The starting design is a nanobody modelled against a toxin from Alphaproteobacteria. Its CDR2 loop lies against a helical surface of the target, while CDR3 reaches toward a nearby strand. All structures and binding effects described here come from computational prediction rather than measurement.

Target sequence: MTGIIFSPAAQTDIDKIWDYTATSWNVDQAERYIQDIRDACHELAEGTRMSRPSDIRKGYRKVSVGSHFLYFKSNDAGQIIVVRILHQRMDVAKHL

Starting binder sequence: QVQLVESGGGVVQPGRSLRLSCAASGFTFYDYNTGWYRQAPGKQRELVAYIYRGMSTTRYADSVKGRFTISRDNSKNTMYLQMNSLKPEDTAVYYCARIGPFTGEADYWGQGTQVTVSS

Here is the predicted structure of the unmutated complex.
């Protein structure tokens, strides 16, 4: 995925989302949900998806996907660094 | 470093069986979606069989359902493809692949093993 980097913590977040979705519903739903996350990342990299500043930490932005927020920042090369993918009801300060 | 090594290919007559193996190093098959793909001469590489991370759930191409079985032996960190009732159209180079969780696409491939089904 060109222009998108996942931190180690975000990679773990993806694995947990997949595992939870697959066991709670099925693998088709898990694949669809992960595809929604991929689509959001592509749109962020292309500049076609609106995001908001995150009040939790300077320089971070967030976007909603399903029941989660993608927390990200940009590097000097213009790449999107996804730092965390957290459920919208989670205490962000505890997890960032 | 991630490495996938296929084995078990060969030349067989129609109706016979082969079992392919894929040994992995640098990662654990249980932790990734993984699968077998094949590429016949002049054709695009296509999915044959797929097994989901942390599960026994599998998926197959329609052309191989009922004849091929994908499996995983976690103690040997090895993935298998049991190919029964082989047909000439199964002739291809077979690849094992690890699927990137965020891309949904293969991020590592083996070098491939040739399967040839002819009389």
């Amino acid at each position: 995925m060109t222009g998108i980097i996942f931190s180690p913590a975000a990679q773990t977040d993806i694995d947990k989302i997949w595992d939870y979705t697959a066991t709670s519903w099925n693998v088709d739903q898990a694949e669809r949900y992960i595809q929604d996350i991929r689509d959001a990342c592509h749109e962020l990299a292309e500049g076609t998806r609106m995001s908001r500043p995150s009040d939790i930490r300077k320089g971070y932005r967030k976007v909603s996907v399903g029941s989660h927020f993608l927390y990200f920042k940009s590097n000097d090369a213009g790449q999107i660094i996804v730092v965390r993918i957290l459920h919208q009801r989670m205490d962000v300060a505890k997890h960032l | 470093q991630v490495q996938l090594v296929e084995s078990g290919g060969g030349v067989v007559q129609p109706g016979r069986s082969l079992r392919l193996s894929c040994a992995a190093s640098g990662f654990t098959f249980y932790d990734y979606n993984t699968g077998w793909y094949r590429q016949a001469p002049g054709k695009q590489r296509e999915l044959v069989a797929y097994i989901y991370r942390g599960m026994s759930t599998t998926r197959y191409a329609d052309s191989v359902k009922g004849r091929f079985t994908i499996s995983r032996d976690n103690s040997k960190n090895t993935m298998y493809l049991q190919m029964n009732s082989l047909k000439p159209e199964d002739t291809a180079v077979y690849y094992c692949a690890r699927i990137g969780p965020f891309t949904g696409e293969a991020d590592y491939w083996g070098q491939g093993t040739q399967v040839t089904v002819s009389s």

Residues are numbered sequentially along each chain, not by an antibody scheme, and every change is made in the binder. In CDR2, Tyr52, Arg53, Met55 and Thr57 gather around a patch formed by the target's Trp18 and Val27, while the binder's Arg53 and Arg59 pair with acidic residues beside it. In CDR3, Phe102 rests against target Phe6, and the backbone of Thr103 hydrogen-bonds to target Arg38. This design is the current lead until a variant improves on it.

What happens to binding in the Arg59 to Tyr variant?

Result: It likely goes down. In the current lead, this CDR2 arginine forms salt bridges with target Asp28 and Glu31. The variant cannot be placed reliably on the target, perhaps because neutral tyrosine offers those acids no complementary charge.

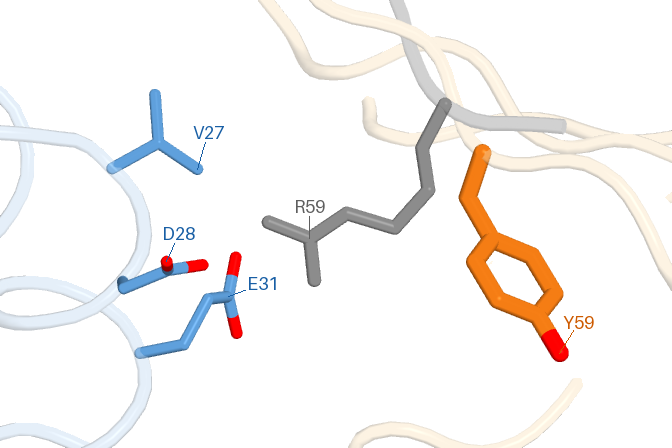
Arg59 to Tyr, with the old side chain in gray, the new one in orange, and target Val27, Asp28 and Glu31 in blue. Each close-up shows one of several predicted models, with close polar atoms joined by dashes; a bond that most other predictions lack is treated as absent in the text.

Does Tyr52 to Asp reduce binding to the target?

Result: Yes, it is predicted to reduce it. Tyr52, in CDR2, lies against target Trp18, Val27 and Glu31 and hydrogen-bonds to that glutamate. No dependable complex emerges with aspartate, which removes the ring and would put a negative charge near another.

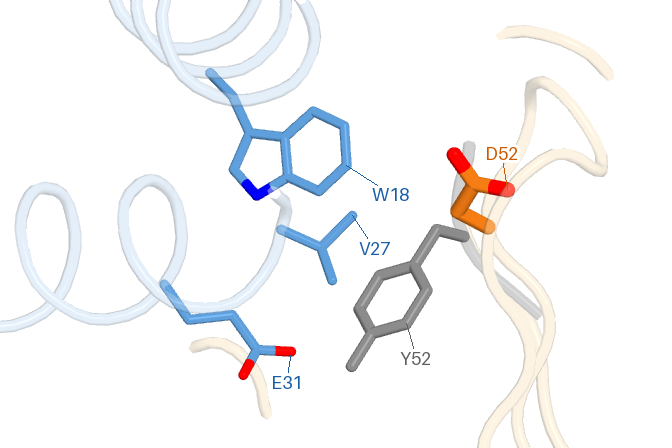
Tyr52 to Asp, overlaid on the earlier pose beside target Trp18, Val27 and Glu31.

Is the Phe102 to Leu variant predicted to bind the target more strongly?

Result: No, it appears comparable. Leucine keeps this CDR3 position's contact with target Phe6 and adds target Gln11. Elsewhere, binder Pro101 gains a backbone hydrogen bond to target Arg38, while binder Arg59 loses its salt bridge to target Glu31. A smaller hydrophobic side chain seems adequate here, but the current lead keeps phenylalanine.

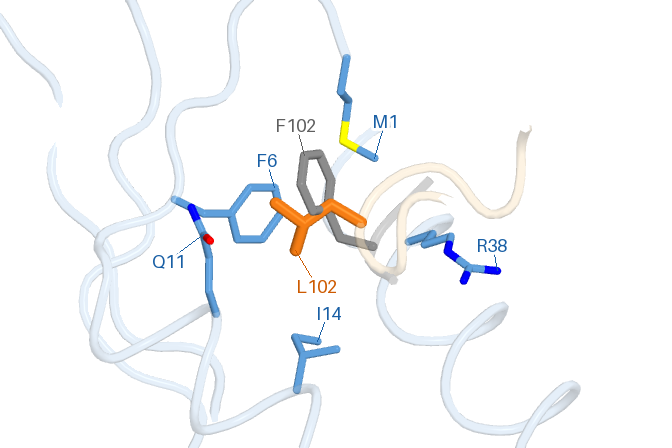
Phe102 to Leu among target Met1, Phe6, Gln11, Ile14 and Arg38.

Briefly: Met55 to Thr and binding?

Result: No appreciable effect is predicted. Met55, in CDR2, leans on target Trp18 and Val27, whereas the shorter threonine makes no lasting contact. The salt bridge from binder Arg59 to target Glu31 also goes. These interactions appear dispensable, though the change is not carried forward.

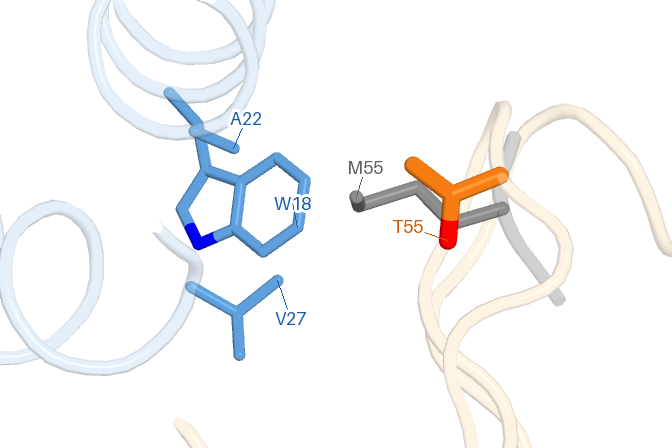
Met55 to Thr beside target Trp18, Ala22 and Val27.

True or false: Tyr52 to Ala would boost the binder's affinity for the target.

Result: False; predicted affinity goes down. Alanine is too small to replace tyrosine against target Trp18, Val27 and Glu31, and the binder's placement becomes uncertain. Since alanine adds no charge, losing the tyrosine side chain seems costly in itself.

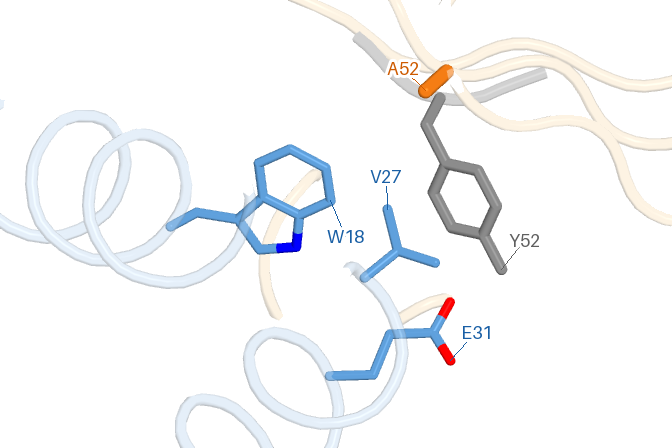
Tyr52 to Ala, superimposed on the earlier pose with target Trp18, Val27 and Glu31.

I need a binder at least as good as the current lead. Does the Arg53 to Glu variant clear that bar?

Result: No, it is expected to fall short. Arg53, in CDR2, runs alongside target Asp15 and Trp18 and forms salt bridges with target Asp15 and Asp19. The variant has no convincing bound arrangement, plausibly because reversing the charge turns attraction into repulsion.

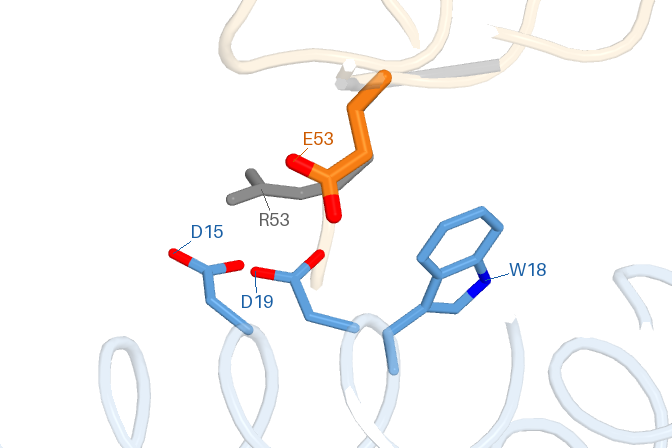
Arg53 to Glu, laid onto the earlier pose near target Asp15, Trp18 and Asp19.

What happens to binding in the Pro101 to Glu variant?

Result: It likely goes down. Pro101, in CDR3, only grazes target Gln11, Ile14, Asp15, Ile34 and Arg38. The glutamate variant does not settle into a clear position. A carboxylate may be unwelcome near those isoleucines and the aspartate.

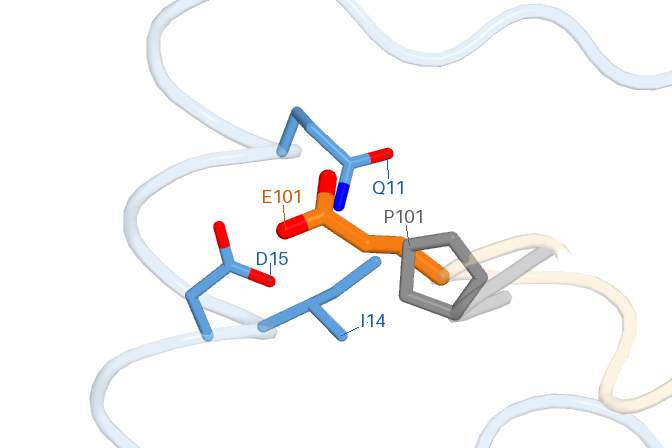
Pro101 to Glu, overlaid on the earlier pose with target Gln11, Ile14 and Asp15.

Does Arg59 to Ile reduce binding to the target?

Result: Yes, it reduces predicted binding. Isoleucine is shorter and nonpolar, so it cannot reproduce arginine's pairing with target Asp28 and Glu31. As with tyrosine, the complex is poorly defined, which again points to the missing charge.

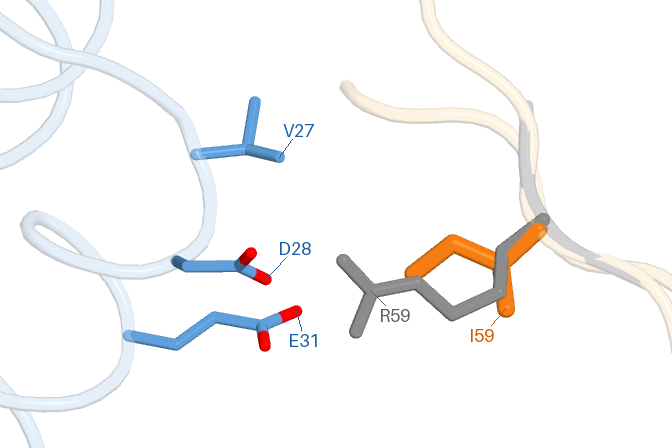
Arg59 to Ile, set on the earlier pose beside target Val27, Asp28 and Glu31.

Is the Met55 to Asp variant predicted to bind the target more strongly?

Result: No, it appears to bind more weakly. Methionine's contacts with target Trp18 and Val27 give way to an uncertain interface. Threonine gave up those contacts without evident cost, so the likelier problem is a negative charge beside a hydrophobic patch.

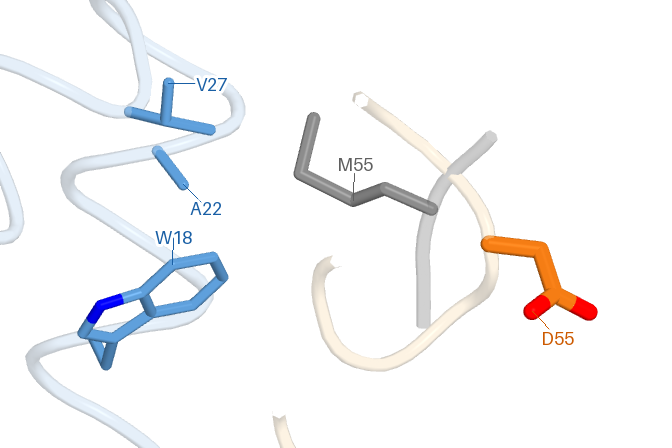
Met55 to Asp, superimposed on the earlier pose with target Trp18, Ala22 and Val27.

Briefly: Phe102 to Trp and binding?

Result: It likely impairs it. Phenylalanine sits against target Phe6, but no trustworthy contacts can be assigned to tryptophan. Given that leucine is tolerated, the larger double ring may exceed the available space.

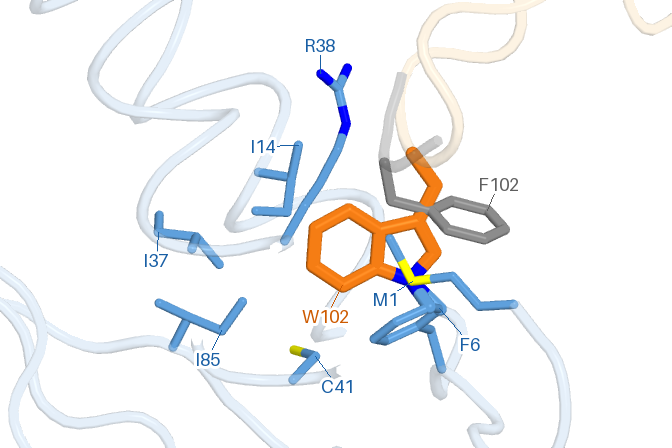
Phe102 to Trp among target Met1, Phe6, Ile14, Ile37, Arg38, Cys41 and Ile85.

True or false: Asn33 to Trp would boost the binder's affinity for the target.

Result: False; computed affinity goes down. Asn33, in CDR1, just brushes target Trp18. Tryptophan offers much more surface, yet the variant finds no well-defined fit, possibly because so bulky a side chain crowds the interface.

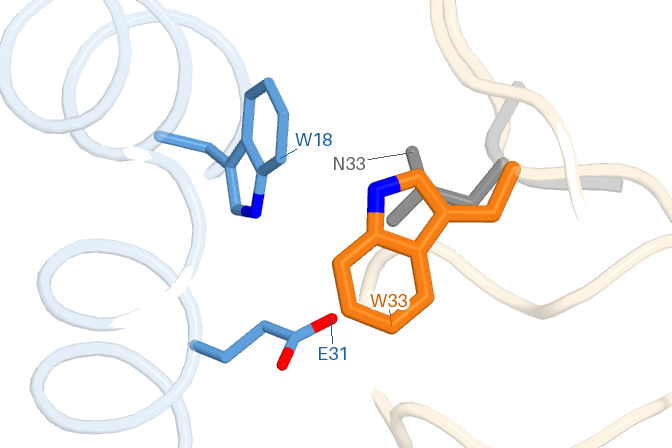
Asn33 to Trp, laid onto the earlier pose near target Trp18 and Glu31.

I need a binder at least as good as the current lead. Does the Tyr52 to His variant clear that bar?

Result: No, it is predicted to fall short. Histidine retains a ring, but its position on the target is unresolved. Being smaller and more polar, it probably cannot match tyrosine's coverage of target Trp18, Val27 and Glu31.

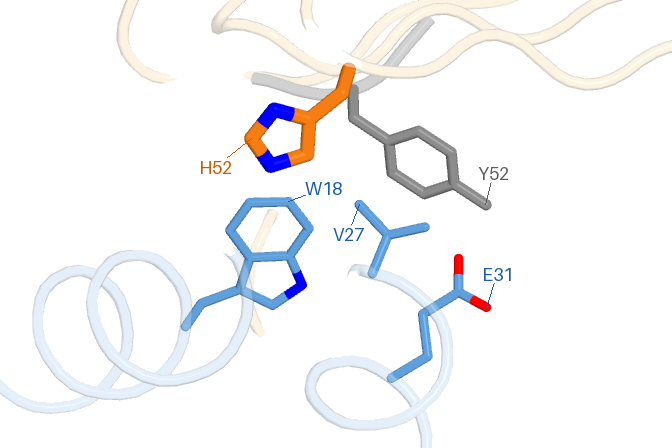
Tyr52 to His, overlaid on the earlier pose with target Trp18, Val27 and Glu31.

What happens to binding in the Arg59 to Ser variant?

Result: It likely goes down. Serine cannot form arginine's salt bridges to target Asp28 and Glu31, and no reliable arrangement replaces them. Aromatic, aliphatic and small polar replacements all fare worse, suggesting a need for a long, positive side chain.

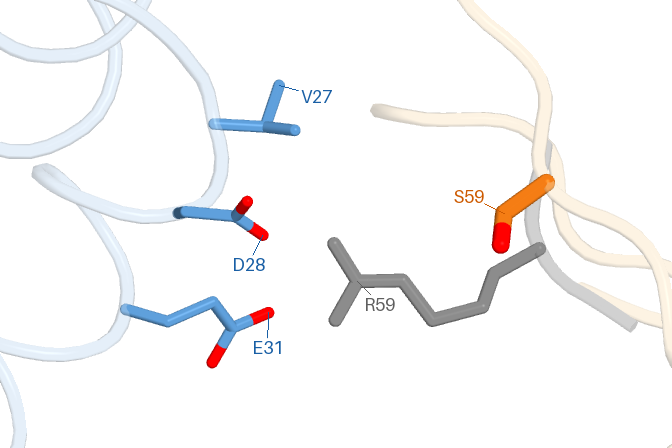
Arg59 to Ser beside target Val27, Asp28 and Glu31.

Does Arg53 to Ser reduce binding to the target?

Result: Yes, it is expected to reduce it. Serine lacks both the length to lie along target Trp18 and the charge to pair with target Asp15 and Asp19, and the binding geometry becomes doubtful. Removing arginine thus seems harmful even without a charge reversal.

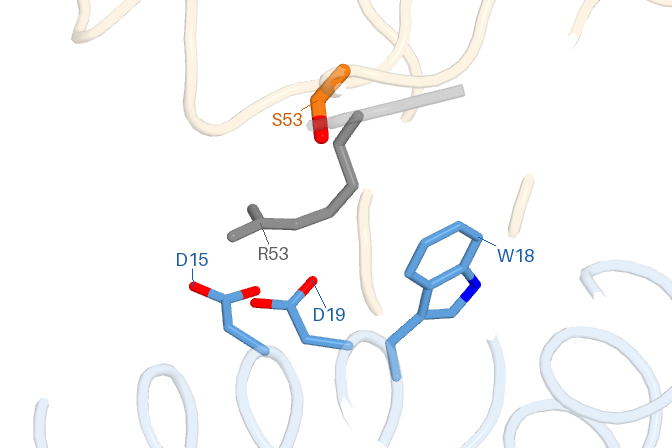
Arg53 to Ser, set on the earlier pose near target Asp15, Trp18 and Asp19.

Is the Thr103 to Glu variant predicted to bind the target more strongly?

Result: No, it appears to bind more weakly. Thr103, in CDR3, hydrogen-bonds to target Arg38 through its backbone. Glutamate could in principle keep that bond and attract the arginine, yet no credible complex results. The contacts do not explain this outcome.

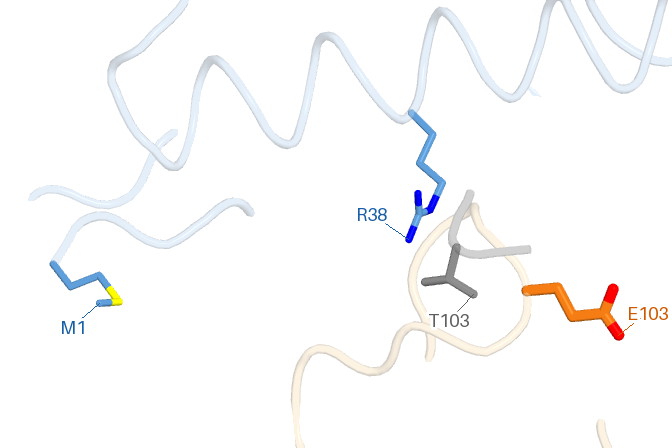
Thr103 to Glu with target Met1 and Arg38.

Briefly: Asn33 to His and binding?

Result: It greatly improves predicted binding. Where asparagine only skims target Trp18, histidine sits against it. Elsewhere, binder Arg53 gains a backbone hydrogen bond with that tryptophan, binder Met55 reaches target Ala22, and binder Phe102 meets target Ile37. A compact ring may fill a gap that asparagine leaves open and tryptophan overfills. This variant becomes the current lead.

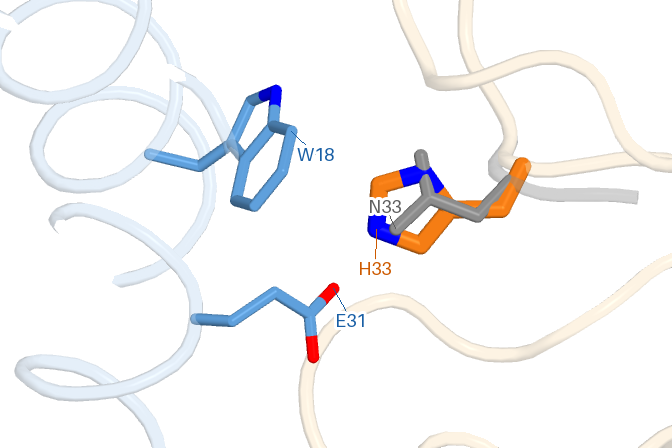
Asn33 to His beside target Trp18 and Glu31.

True or false: Pro101 to Met would boost the binder's affinity for the target.

Result: True, predicted affinity goes up sharply. In the current lead, proline makes only glancing contact with target Asp15, Ile34 and Arg38. Methionine nestles against target Ile14 and Trp18, and its backbone hydrogen-bonds to target Arg38. Next door, binder Phe102 gains target Ala10, Gln11 and Ile85, while giving up target Met1 and Ile37 and its own backbone bond to target Arg38.

A flexible, nonpolar chain seems to reach hydrophobic surface that proline misses and glutamate suits poorly. The current lead now carries both His33 and Met101.

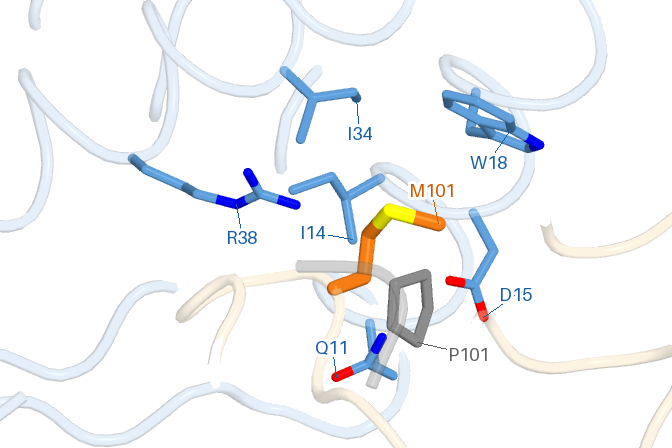
Pro101 to Met among target Gln11, Ile14, Asp15, Trp18, Ile34 and Arg38.

I need a binder at least as good as the current lead. Does the Met101 to Phe variant clear that bar?

Result: No, it is predicted to fall far short. Phenylalanine keeps the contact with target Ile14 and the backbone bond to target Arg38, but exchanges target Trp18 for Phe6 and Ile34. Binder Phe102 leaves target Ala10, Gln11 and Ile14 for Ile4, His42 and a backbone bond to Arg38. The rigid ring may push CDR3 into a less favorable seat, so hydrophobicity alone seems insufficient. Met101 stays.

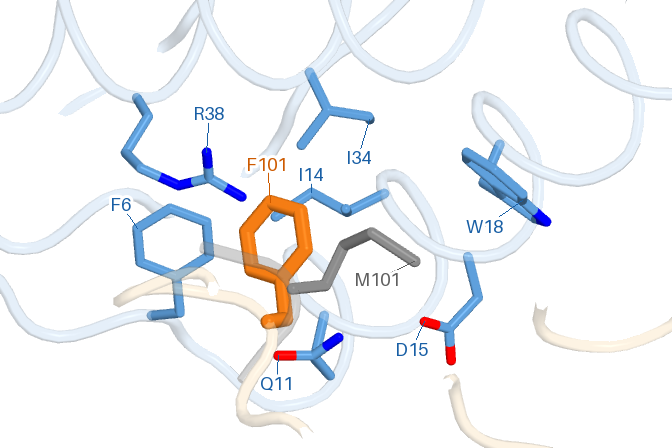
Met101 to Phe among target Phe6, Gln11, Ile14, Asp15, Trp18, Ile34 and Arg38.

What happens to binding in the Tyr52 to Ser variant?

Result: It likely goes down steeply. Tyrosine still covers target Trp18, Val27 and Glu31 in the current lead, and with serine the binder can no longer be positioned with confidence. The large ring appears necessary even with binder His33 and Met101 in place, and it is retained.

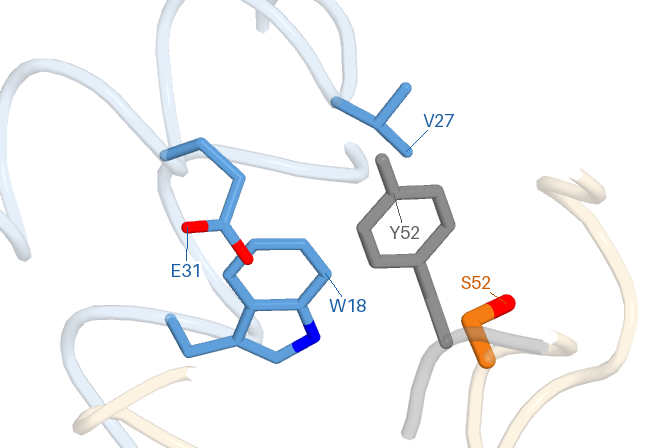
Tyr52 to Ser, superimposed on the earlier pose with target Trp18, Val27 and Glu31.

The best design overall combines Asn33 to His with Pro101 to Met. It is predicted to bind far better than the starting design, and its interface is modelled with confidence.

Final binder sequence: QVQLVESGGGVVQPGRSLRLSCAASGFTFYDYHTGWYRQAPGKQRELVAYIYRGMSTTRYADSVKGRFTISRDNSKNTMYLQMNSLKPEDTAVYYCARIGMFTGEADYWGQGTQVTVSS

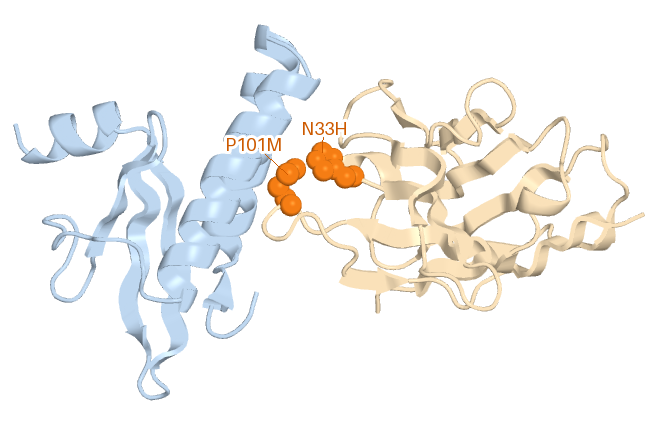
The whole final complex, with the target in pale blue, the binder in pale orange, and the side chains that differ from the start as orange spheres.

The predictions favor a binder that surrounds the target's Trp18 with well-fitted side chains: a compact histidine ring at position 33, tyrosine at 52, arginine at 53 and a flexible methionine at 101. They also favor positive charge facing the nearby acids, with binder Arg53 meeting target Asp15 and Asp19, and binder Arg59 meeting target Asp28. Binder position 102 suits a moderately sized hydrophobic residue against target Phe6 and its neighbors. Leucine there and threonine at 55 are each tolerated, although both are tested only in the starting design.

On the binder, the predictions argue against smaller replacements for Tyr52, against removing the charge of Arg53 or Arg59, and against acidic residues at 52, 53, 55, 101 or 103. They also discourage tryptophan at 33 or 102 and phenylalanine at 101, since this target appears to reward added bulk only where the shape fits.